The target is an anti-sigma factor antagonist from Leptospira, possibly a single domain of it: MKIIVNESDLTYEGLSDFHRKITELIDKTEIDLLLDFHKISMTLDSSTIGELMKFHSLMKAKHLTLRLINVNKLTRTVFRLNKLDSILAFEDSIPS

The starting binder is an antibody Fv, with each chain numbered sequentially: VH: QVQLVQSGPEVKKPGASVKVSCKASGYTFTDYSISWVRQAPGQGLEWLGWIDASDGNTNYAQKFQGRVTMTTDTSTSTASMELRSLRSDDTAVYYCARSFLLLNPSLGFFFLEPFDPWGQGTLVTVSS VL: DIQMTQSPVSLSASVGDRVTITCRASQSIFSDLNWYQQKPGRAPKLLIYYASALQTGGPSRFSGRGSETEFSLTISSLQPEDFATYYCQQVSSRSITFGQGTKLEIK

The two are predicted to dock like this:
């Protein structure tokens, strides 16, 4: 299941709605969830990283994987420096 | 199966110290933290602090700062909590609980999973 | 520290009733709230985490909602095994705090 992340989802105002939307999908899914960051050009802030960790924990509890695709280089560098890349699953986009 | 098994009940006099142990099994001990929580008779839950088993870093609740020491022994997968200068209002059941902790001071980032599982509890009675 | 205030402190109800317990935080904790169930003489057990996610294998009659400062736990149709004390917990700050508990008793 693939979800395109919009910058409006990651604002202070949008983050609670994004949490609810994704956690409801995680509750229902029987397959891995892909979050597609192709629209996100900025580095993710700590609140957004916290939400990704919550989604990861929920997927792990179901023996499924949260997969992050099209994450920009800046964000991947921040994740690597904070050892988040050993916890969260980064993948390249699939051509289609 | 993930399990936390605690040491047996303790009876102490005021002014003494107590050490409660918590042996973990069924998971990679050094990937998680251990929190300690107590519950006085008929009362609610009170958090004492956590210890990160990966590096031994601790964070104590302000109320217990200076009286509590938390340690781990990675060779036995055991966490321990020592409470010093006991008084009668320290009488409680003391629980250990596992949680995943990710802390990055440079980012101001803190993430803690819920406590799961909990140990069975250790009654500590402090009486004159 | 972030103060967590539960209400009611205690509550009597009958099997089959719908019950709602609330938890208020003294400042925004986003969705960093968990619910635990504790039966007498037993350790607390994780029930709901991150405000609304039911623990794997938990009964579907339990639901959580809320964000920021106002949260609730609802039991849609009370069963005999649901009589327990319920605690909310915030994990938004490094200084972890629990609500004072809500004791749910048989009427």
């Amino acid at each position: 299941m693939k979800i395109i992340v919009n910058e409006s989802d990651l604002t202070y105002e949008g983050l609670s709605d994004f949490h609810r939307k994704i956690t409801e999908l995680i509750d229902k899914t029987e397959i891995d969830l892909l979050l597609d960051f192709h629209k996100i050009s900025m580095t993710l802030d700590s609140s957004t990283i916290g939400e990704l960790m919550k989604f990861h924990s929920l997927m792990k509890a179901k023996h499924l994987t949260l997969r992050l695709i099209n994450v920009n280089k800046l964000t991947r560098t921040v994740f690597r420096l904070n050892k988040l890349d050993s916890i969260l699953a980064f993948e390249d986009s699939i051509p289609s | 199966q993930v399990q936390l098994v605690q040491s047996g009940p303790e009876v102490k006099k005021p002014g003494a110290s107590v050490k409660v142990s918590c042996k973990a099994s069924g998971y990679t001990f050094t990937d998680y933290s251990i929190s300690w929580v107590r519950q006085a008779p008929g009362q609610g839950l009170e958090w004492l602090g956590w210890i990160d088993a990966s590096d031994g870093n601790t964070n104590y609740a302000q109320k217990f700062q200076g009286r509590v020491t938390m340690t781990t022994d990675t060779s036995t997968s055991t966490a321990s909590m020592e409470l010093r200068s006991l008084r009668s209002d320290d009488t409680a059941v003391y629980y250990c609980a596992r949680s995943f902790l990710l802390l990055n001071p440079s980012l101001g980032f803190f993430f803690l999973e819920p406590f799961d599982p909990w140990g069975q509890g250790t009654l500590v009675t402090v009486s004159s | 520290d972030i103060q967590m205030t539960q209400s009611p402190v205690s509550l009597s109800a009958s099997v089959g009733d719908r019950v709602t317990i609330t938890c208020r935080a003294s400042q925004s904790i986003f969705s960093d709230l968990n619910w635990y169930q504790q039966k007498p003489g037993r350790a607390p057990k994780l029930l709901i985490y991150y405000a609304s996610a039911l623990q794997t294998g938990g009964p579907s009659r339990f639901s959580g909602r809320g964000s920021e400062t106002e949260f609730s736990l609802t039991i849609s149709s009370l069963q005999p095994e649901d009589f327990a004390t319920y605690y909310c917990q915030q994990v938004s700050s490094r200084s972890i705090t629990f609500g004072q508990g809500t004791k749910l008793e048989i009427k």

The site is helical. Heavy CDR-H3 covers a largely nonpolar patch of the target around Ile49, Met53, Leu84 and Ile87, while the light chain meets target Ser16, His19, Lys54 and Leu58. All structures and outcomes here are computed, so each verdict reflects a model's rating of the interface and no laboratory measurement.

What does heavy F109L, in CDR-H3, do to the starting design? The predicted effect is positive. Phe109 lies against target Ser46, Ile49 and Gly50, whereas leucine keeps only Ile49, and heavy Phe100 also loses its packing against target Ile87. The contacts alone do not explain the gain, though a smaller aliphatic side chain may sit more easily against this helix. This design becomes the running best.

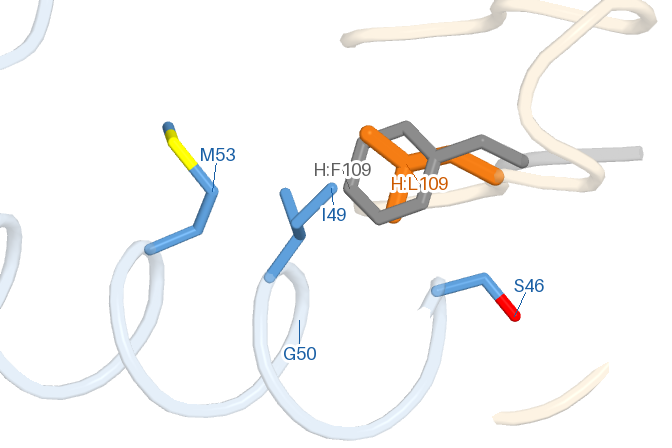
Heavy F109L beside target Ser46, Ile49, Gly50 and Met53, with the old side chain gray, the new one orange and the target's residues blue. Each close-up shows one of several predicted models, with close polar atoms joined by dashes; the text goes by what most predictions agree on, which may be fewer bonds.

How does heavy F111Y, in the same loop, compare with the running best? It is a far poorer predicted binder. Phe111 rests on target Met53 and Lys54, but with tyrosine the model cannot place the antibody reliably. A hydroxyl needs room and a polar partner, yet there is no dependable structure to show whether either is lacking. The swap is set aside.

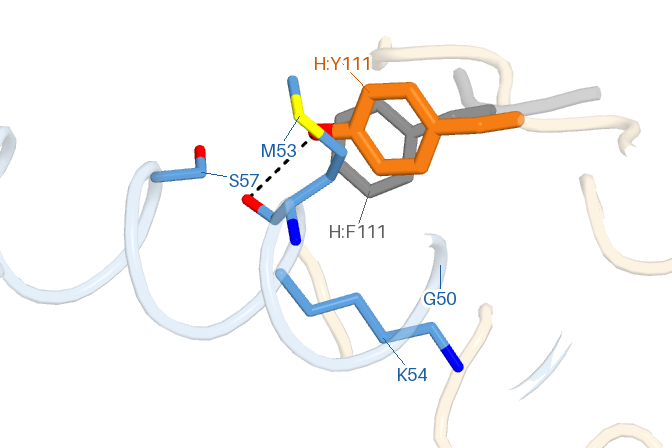
Heavy F111Y near target Gly50, Met53, Lys54 and Ser57.

What if heavy F111Y comes with light F30R, S31T and Y49S? This design is superior by the score. Tyr111 keeps the phenylalanine's packing on target Met53 and Lys54 and adds a hydrogen bond to the Met53 backbone. In CDR-L1, Arg30 rests against target Tyr12, where Phe30 has no lasting contact. Thr31 packs against target His19 as serine does, and also hydrogen-bonds to His19, Glu51 and Lys54. Framework Ser49 gives up the tyrosine's contact with target Leu58, while light Tyr50 gains packing on His19.

Tyr111 evidently depends on its surroundings, but no single swap can take the credit. All four enter the running best.

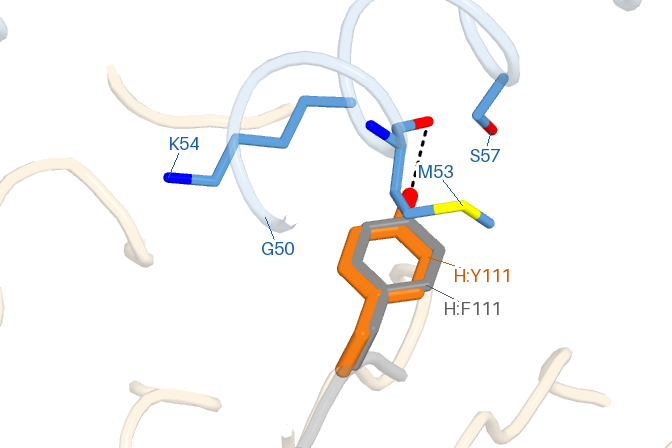
Heavy F111Y with target Gly50, Met53, Lys54 and Ser57 around it.

Where do heavy L102K and Y111H, with light R30S and D32N, take the design? The predicted effect is strongly negative. The antibody adopts a different pose. Leu102, nestled among target Met53, Leu84 and Ile87, becomes a lysine that only grazes Asn82. His111 and Ser30 hold no stable contacts, and neutral Asn32 loses the aspartate's salt bridge to target Lys54. Putting a charge in a nonpolar patch and removing an ion pair are both plausible causes, but cannot be separated here. None of the swaps is kept.

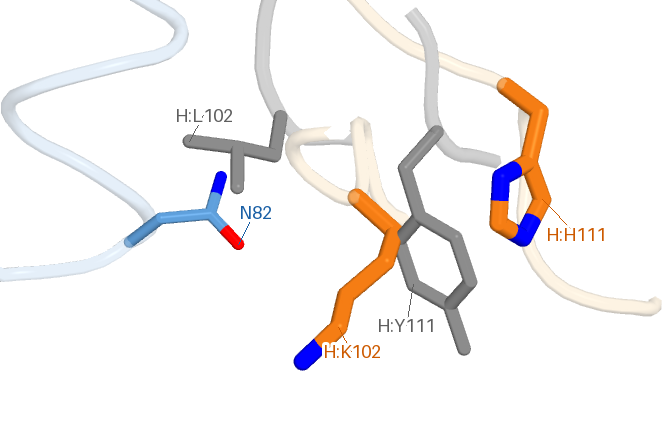
Heavy L102K and Y111H with target Asn82, the old binder laid onto the new pose.

What follows from heavy Y111T together with light D32Y, S49Y and Y50K? The design is far inferior by the score. No trustworthy pose emerges, so only the old contacts can guide an explanation. Heavy Tyr111, light Asp32 and light Tyr50 all engage target Lys54, and these swaps replace both rings and the acid while bringing in a positive charge. That probably dismantles the lysine's surroundings. The running best stands.

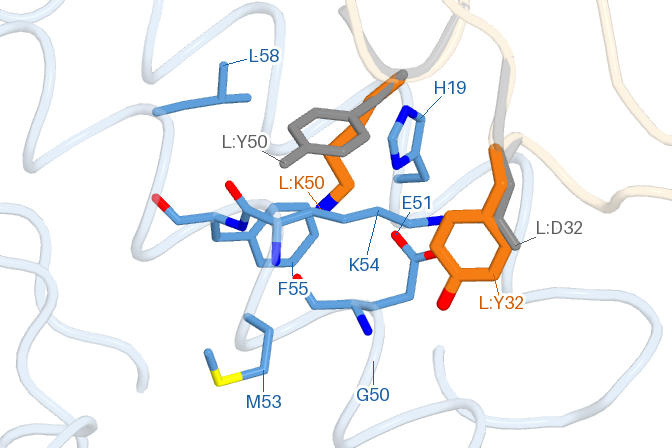
Light Y50K and D32Y near target His19, Glu51, Lys54 and Leu58, laid onto the earlier design's pose.

How do heavy L109Y and E113S fare alongside light A53S and T56S? They are predicted to be very damaging as a set. The model settles on no convincing complex. Tyrosine puts a bulky ring where Leu109 meets target Ile49, and serine may be too short to keep Glu113's hydrogen bond to target Ser57. In CDR-L2, Ala53 on target Leu58 turns polar, while Thr56 has little contact to lose. The blame cannot be assigned, and all four are dropped.

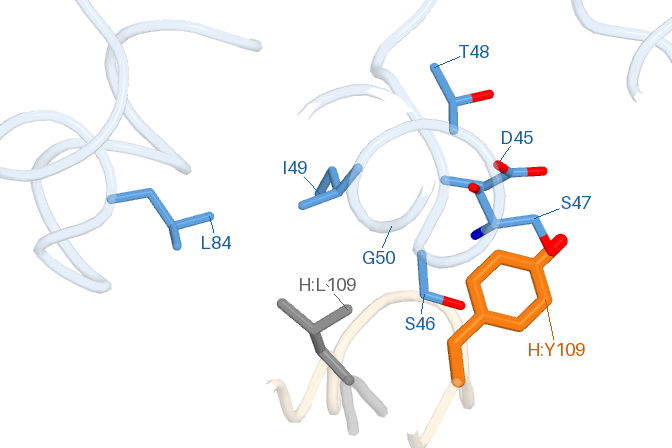
Heavy L109Y near target Ser46, Ile49, Gly50 and Leu84, laid onto the earlier design's pose.

What is the effect of heavy Y111R alone? It gives a much poorer predicted binder. Arginine still lies along target Met53 and Lys54, but the backbone hydrogen bond is gone and its positive charge sits close to that of Lys54. Heavy Leu102 also slips off target Ile87. Repulsion probably adds to the cost of losing the ring, so Tyr111 stays.

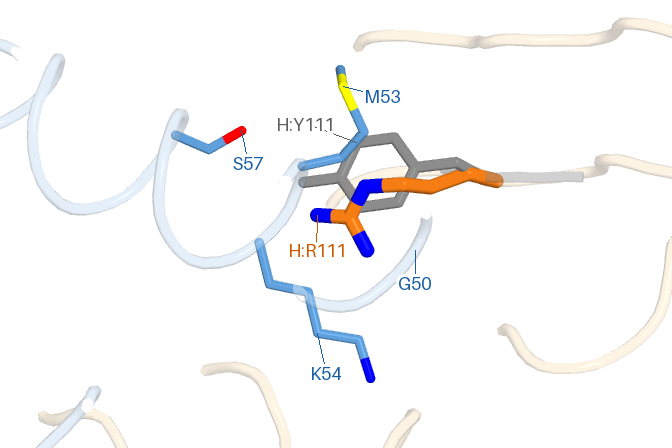
Heavy Y111R beside target Gly50, Met53, Lys54 and Ser57.

What does heavy G108N, in CDR-H3, bring? The predicted effect is about neutral. Gly108 only brushes target Ser46, and Asn108 forms a hydrogen bond with it involving the backbone. Meanwhile light Arg30 loses its packing on target Tyr12, and light Tyr50 its packing on His19. The gain and losses may cancel, and the running best keeps glycine.

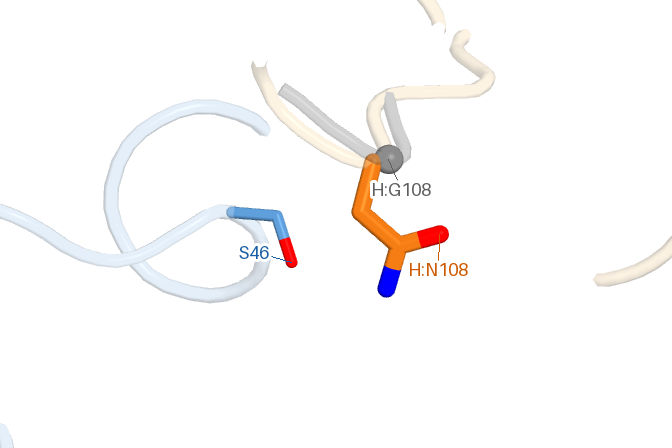
Heavy G108N next to target Ser46.

How does light T56S, in CDR-L2, do by itself? It is predicted to be tolerated, with no real change. Threonine skims target Ala61 and Lys62, and serine makes no consistent contact. This rim position seems to contribute little, which suggests that the earlier design containing T56S suffered from its other swaps. Thr56 is retained.

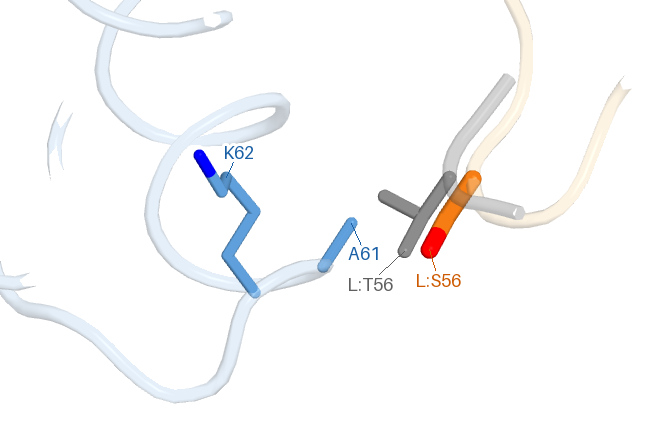
Light T56S near target Ala61 and Lys62.

What happens with heavy L107A, in CDR-H3? The design is inferior by the score. Leucine packs against target Asn82 and Leu84, while alanine makes only glancing contact with Ser46 and Asn82. Heavy Leu102 also loses target Ile87, and light Tyr50 its packing on His19. A methyl group appears too small to cover this edge of the nonpolar patch, so leucine remains.

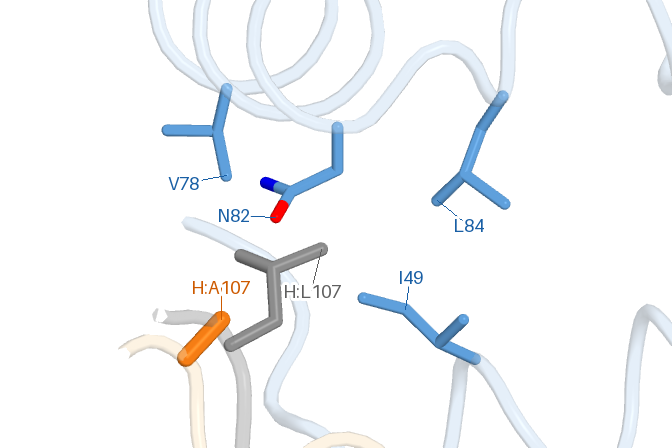
Heavy L107A among target Ile49, Val78, Asn82 and Leu84.

How does the running best respond to light A53E, in CDR-L2? The score is essentially level. Glutamate keeps alanine's contact with target Leu58 and extends to Thr23, but brings its negative charge near target Asp27. Light Tyr50 again loses its packing on His19. The added reach may be offset by these costs, and the swap is not adopted.

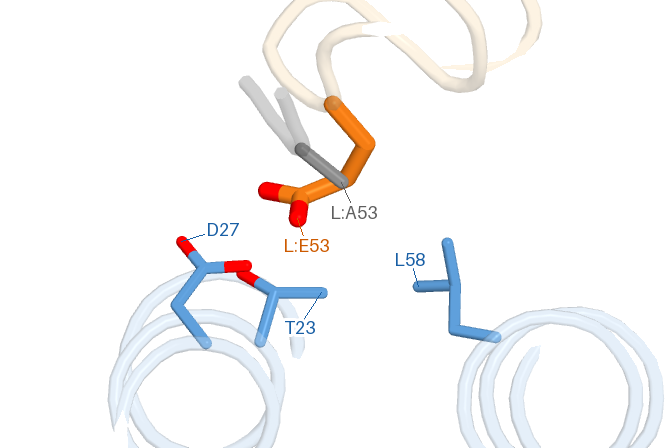
Light A53E beside target Thr23, Asp27 and Leu58.

What comes of heavy F100M and L107S with light T31N and Y50E? Their joint predicted effect is heavily negative. The complex cannot be modelled with confidence. Phe100 is only a marginal neighbor of target Met53 and Ile87, but the other swaps alter Leu107 on the nonpolar patch, Thr31 with its hydrogen bonds, and Tyr50 across target His19, Lys54 and Leu58. Shortening Leu107 is already known to lower the score, though its share here is uncertain. Nothing carries forward.

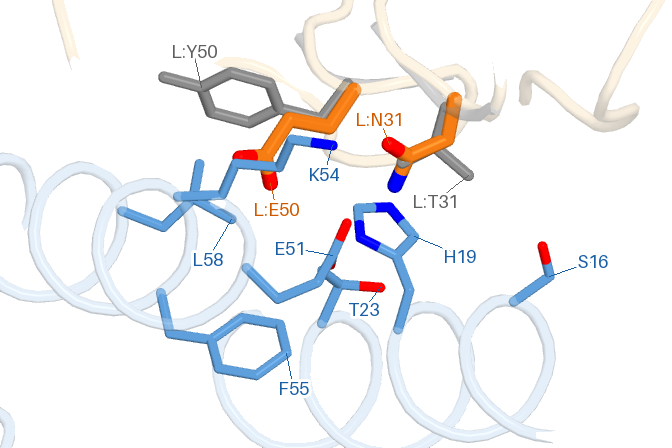
Light Y50E and T31N near target His19, Glu51, Lys54 and Leu58, laid onto the earlier design's pose.

What about light Q55H, in CDR-L2? It is predicted to make little difference. Neither glutamine nor histidine stays in touch with the target, so the interface probably has no use for the change in chemistry. Gln55 stays.

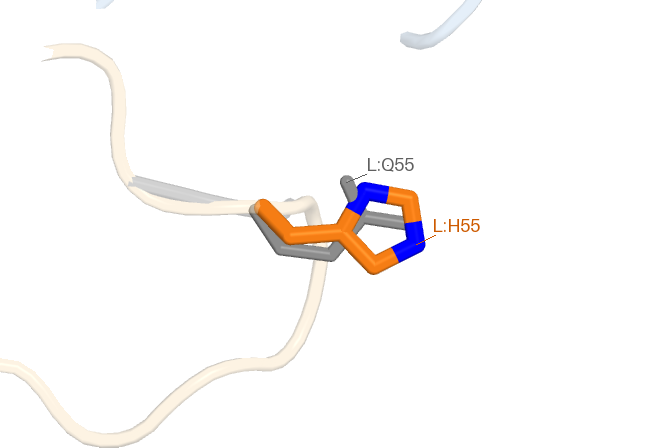
Light Q55H, with no target residue close enough to be drawn.

What does light Y50K do on its own? It is predicted to be severely damaging. Tyr50 packs against target His19, Lys54 and Leu58 and makes a backbone hydrogen bond with His19, whereas the lysine design yields no reliable pose. Lysine lacks the ring's broad face and would probably put a positive charge beside Lys54. This swap could by itself account for the loss in the earlier design that contains it. Tyrosine is kept.

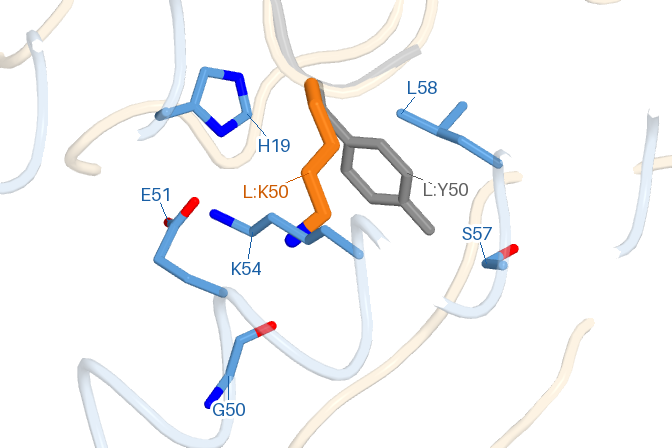
Light Y50K near target His19, Glu51, Lys54 and Leu58, laid onto the earlier design's pose.

How does light S52L, in the same loop, turn out? It is predicted to be advantageous. Serine hardly reaches target His19 and Thr23, while leucine packs against His19 and Arg20. Even these polar residues offer a ring face and a stretch of hydrocarbon, which the larger nonpolar side chain probably covers. Leu52 joins the running best.

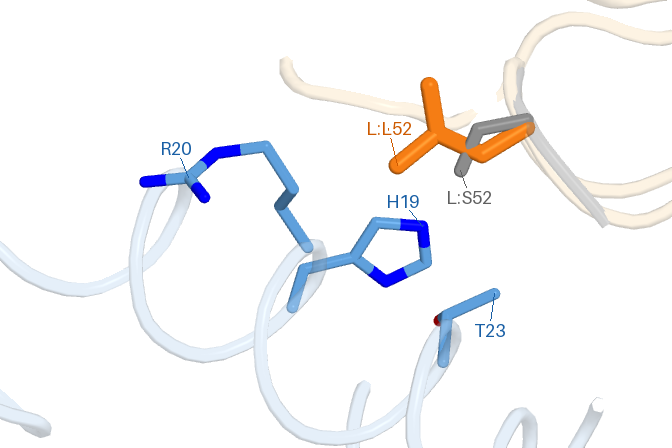
Light S52L beside target His19, Arg20 and Thr23.

What results from heavy G108A and L109W with light R30F and T31S? This is a far poorer predicted binder. The model finds no dependable arrangement. Alanine restricts the loop where Gly108 passes target Ser46, and tryptophan may crowd Leu109's place on target Ile49, consistent with leucine outscoring phenylalanine there. The light swaps undo the residues that engage target Tyr12, Glu51 and Lys54. Their separate effects are unknown, and all are discarded.

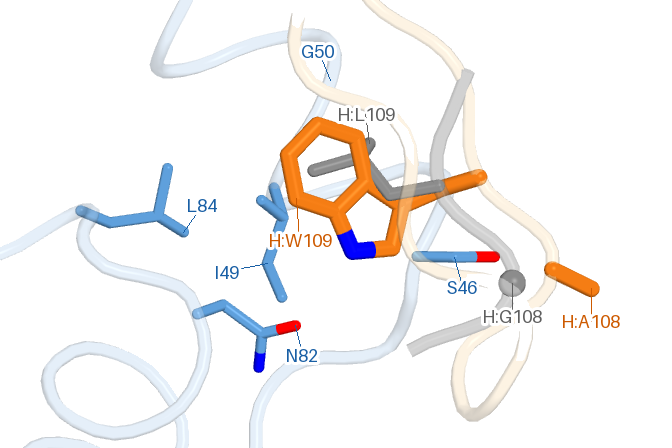
Heavy L109W and G108A near target Ser46, Ile49, Gly50, Asn82 and Leu84.

How does heavy Y111D fare with light T31F, Y50M and L52Y? The design is greatly inferior by the score. No credible pose is available to inspect. Aspartate might seem to complement target Lys54, but it cannot supply Tyr111's broad packing on Met53. Phe31 has no hydroxyl for hydrogen bonding, Met50 removes another ring, and Tyr52 adds bulk near target His19 and Arg20. Any of these could contribute, and the running best is unchanged.

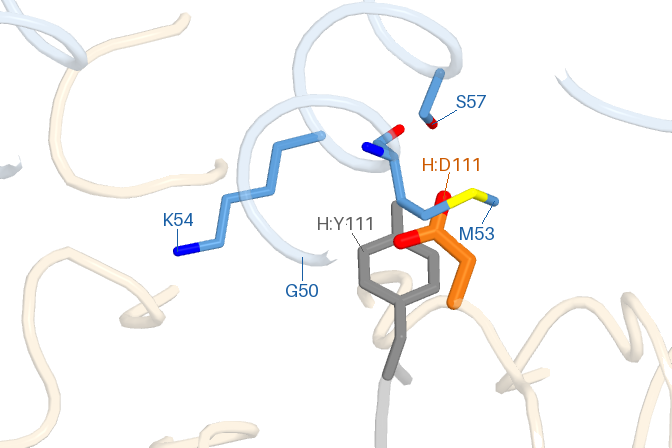
Heavy Y111D near target Gly50, Met53, Lys54 and Ser57, laid onto the earlier design's pose.

The best design overall carries heavy F109L and F111Y with light F30R, S31T, Y49S and S52L. It has a confidently modelled interface and is a far better predicted binder than the start: VH: QVQLVQSGPEVKKPGASVKVSCKASGYTFTDYSISWVRQAPGQGLEWLGWIDASDGNTNYAQKFQGRVTMTTDTSTSTASMELRSLRSDDTAVYYCARSFLLLNPSLGLFYLEPFDPWGQGTLVTVSS VL: DIQMTQSPVSLSASVGDRVTITCRASQSIRTDLNWYQQKPGRAPKLLISYALALQTGGPSRFSGRGSETEFSLTISSLQPEDFATYYCQQVSSRSITFGQGTKLEIK

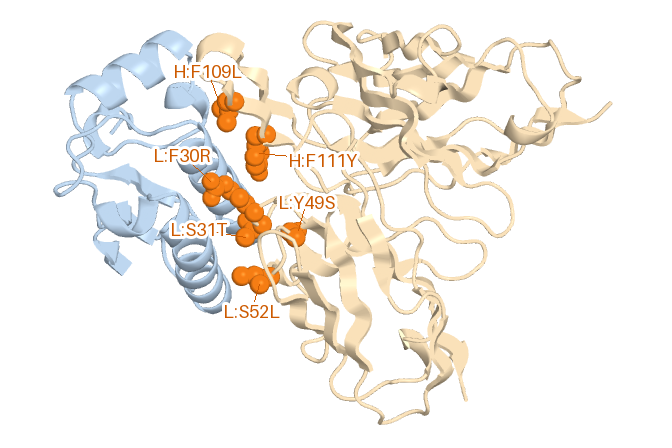
The whole final complex, with the target pale blue, the binder pale orange and the side chains that differ from the start as orange spheres.

For this target, the predictions favor leucines at heavy 102, 107 and 109 over the nonpolar patch of Ile49, Met53, Leu84 and Ile87. They favor uncharged aromatic rings at heavy 111 and light 50 around target Lys54, with tyrosine at 111 favored only in the company of the light-chain swaps. Light Leu52 adds useful cover over target His19 and Arg20, and light Arg30 reaches Tyr12.

The modelled polar contacts come from light Asp32 to target Lys54, light Thr31 to Glu51 and Lys54, light Glu68 to Ser16, heavy Asn104 to Asn82 and heavy Glu113 to Ser57, though none is tested alone. The swaps tried singly at heavy 108 and light 53, 55 and 56 change little. The predictions argue against positive charges beside target Lys54, against shrinking heavy Leu107 and, less firmly, against bulky rings at heavy 109.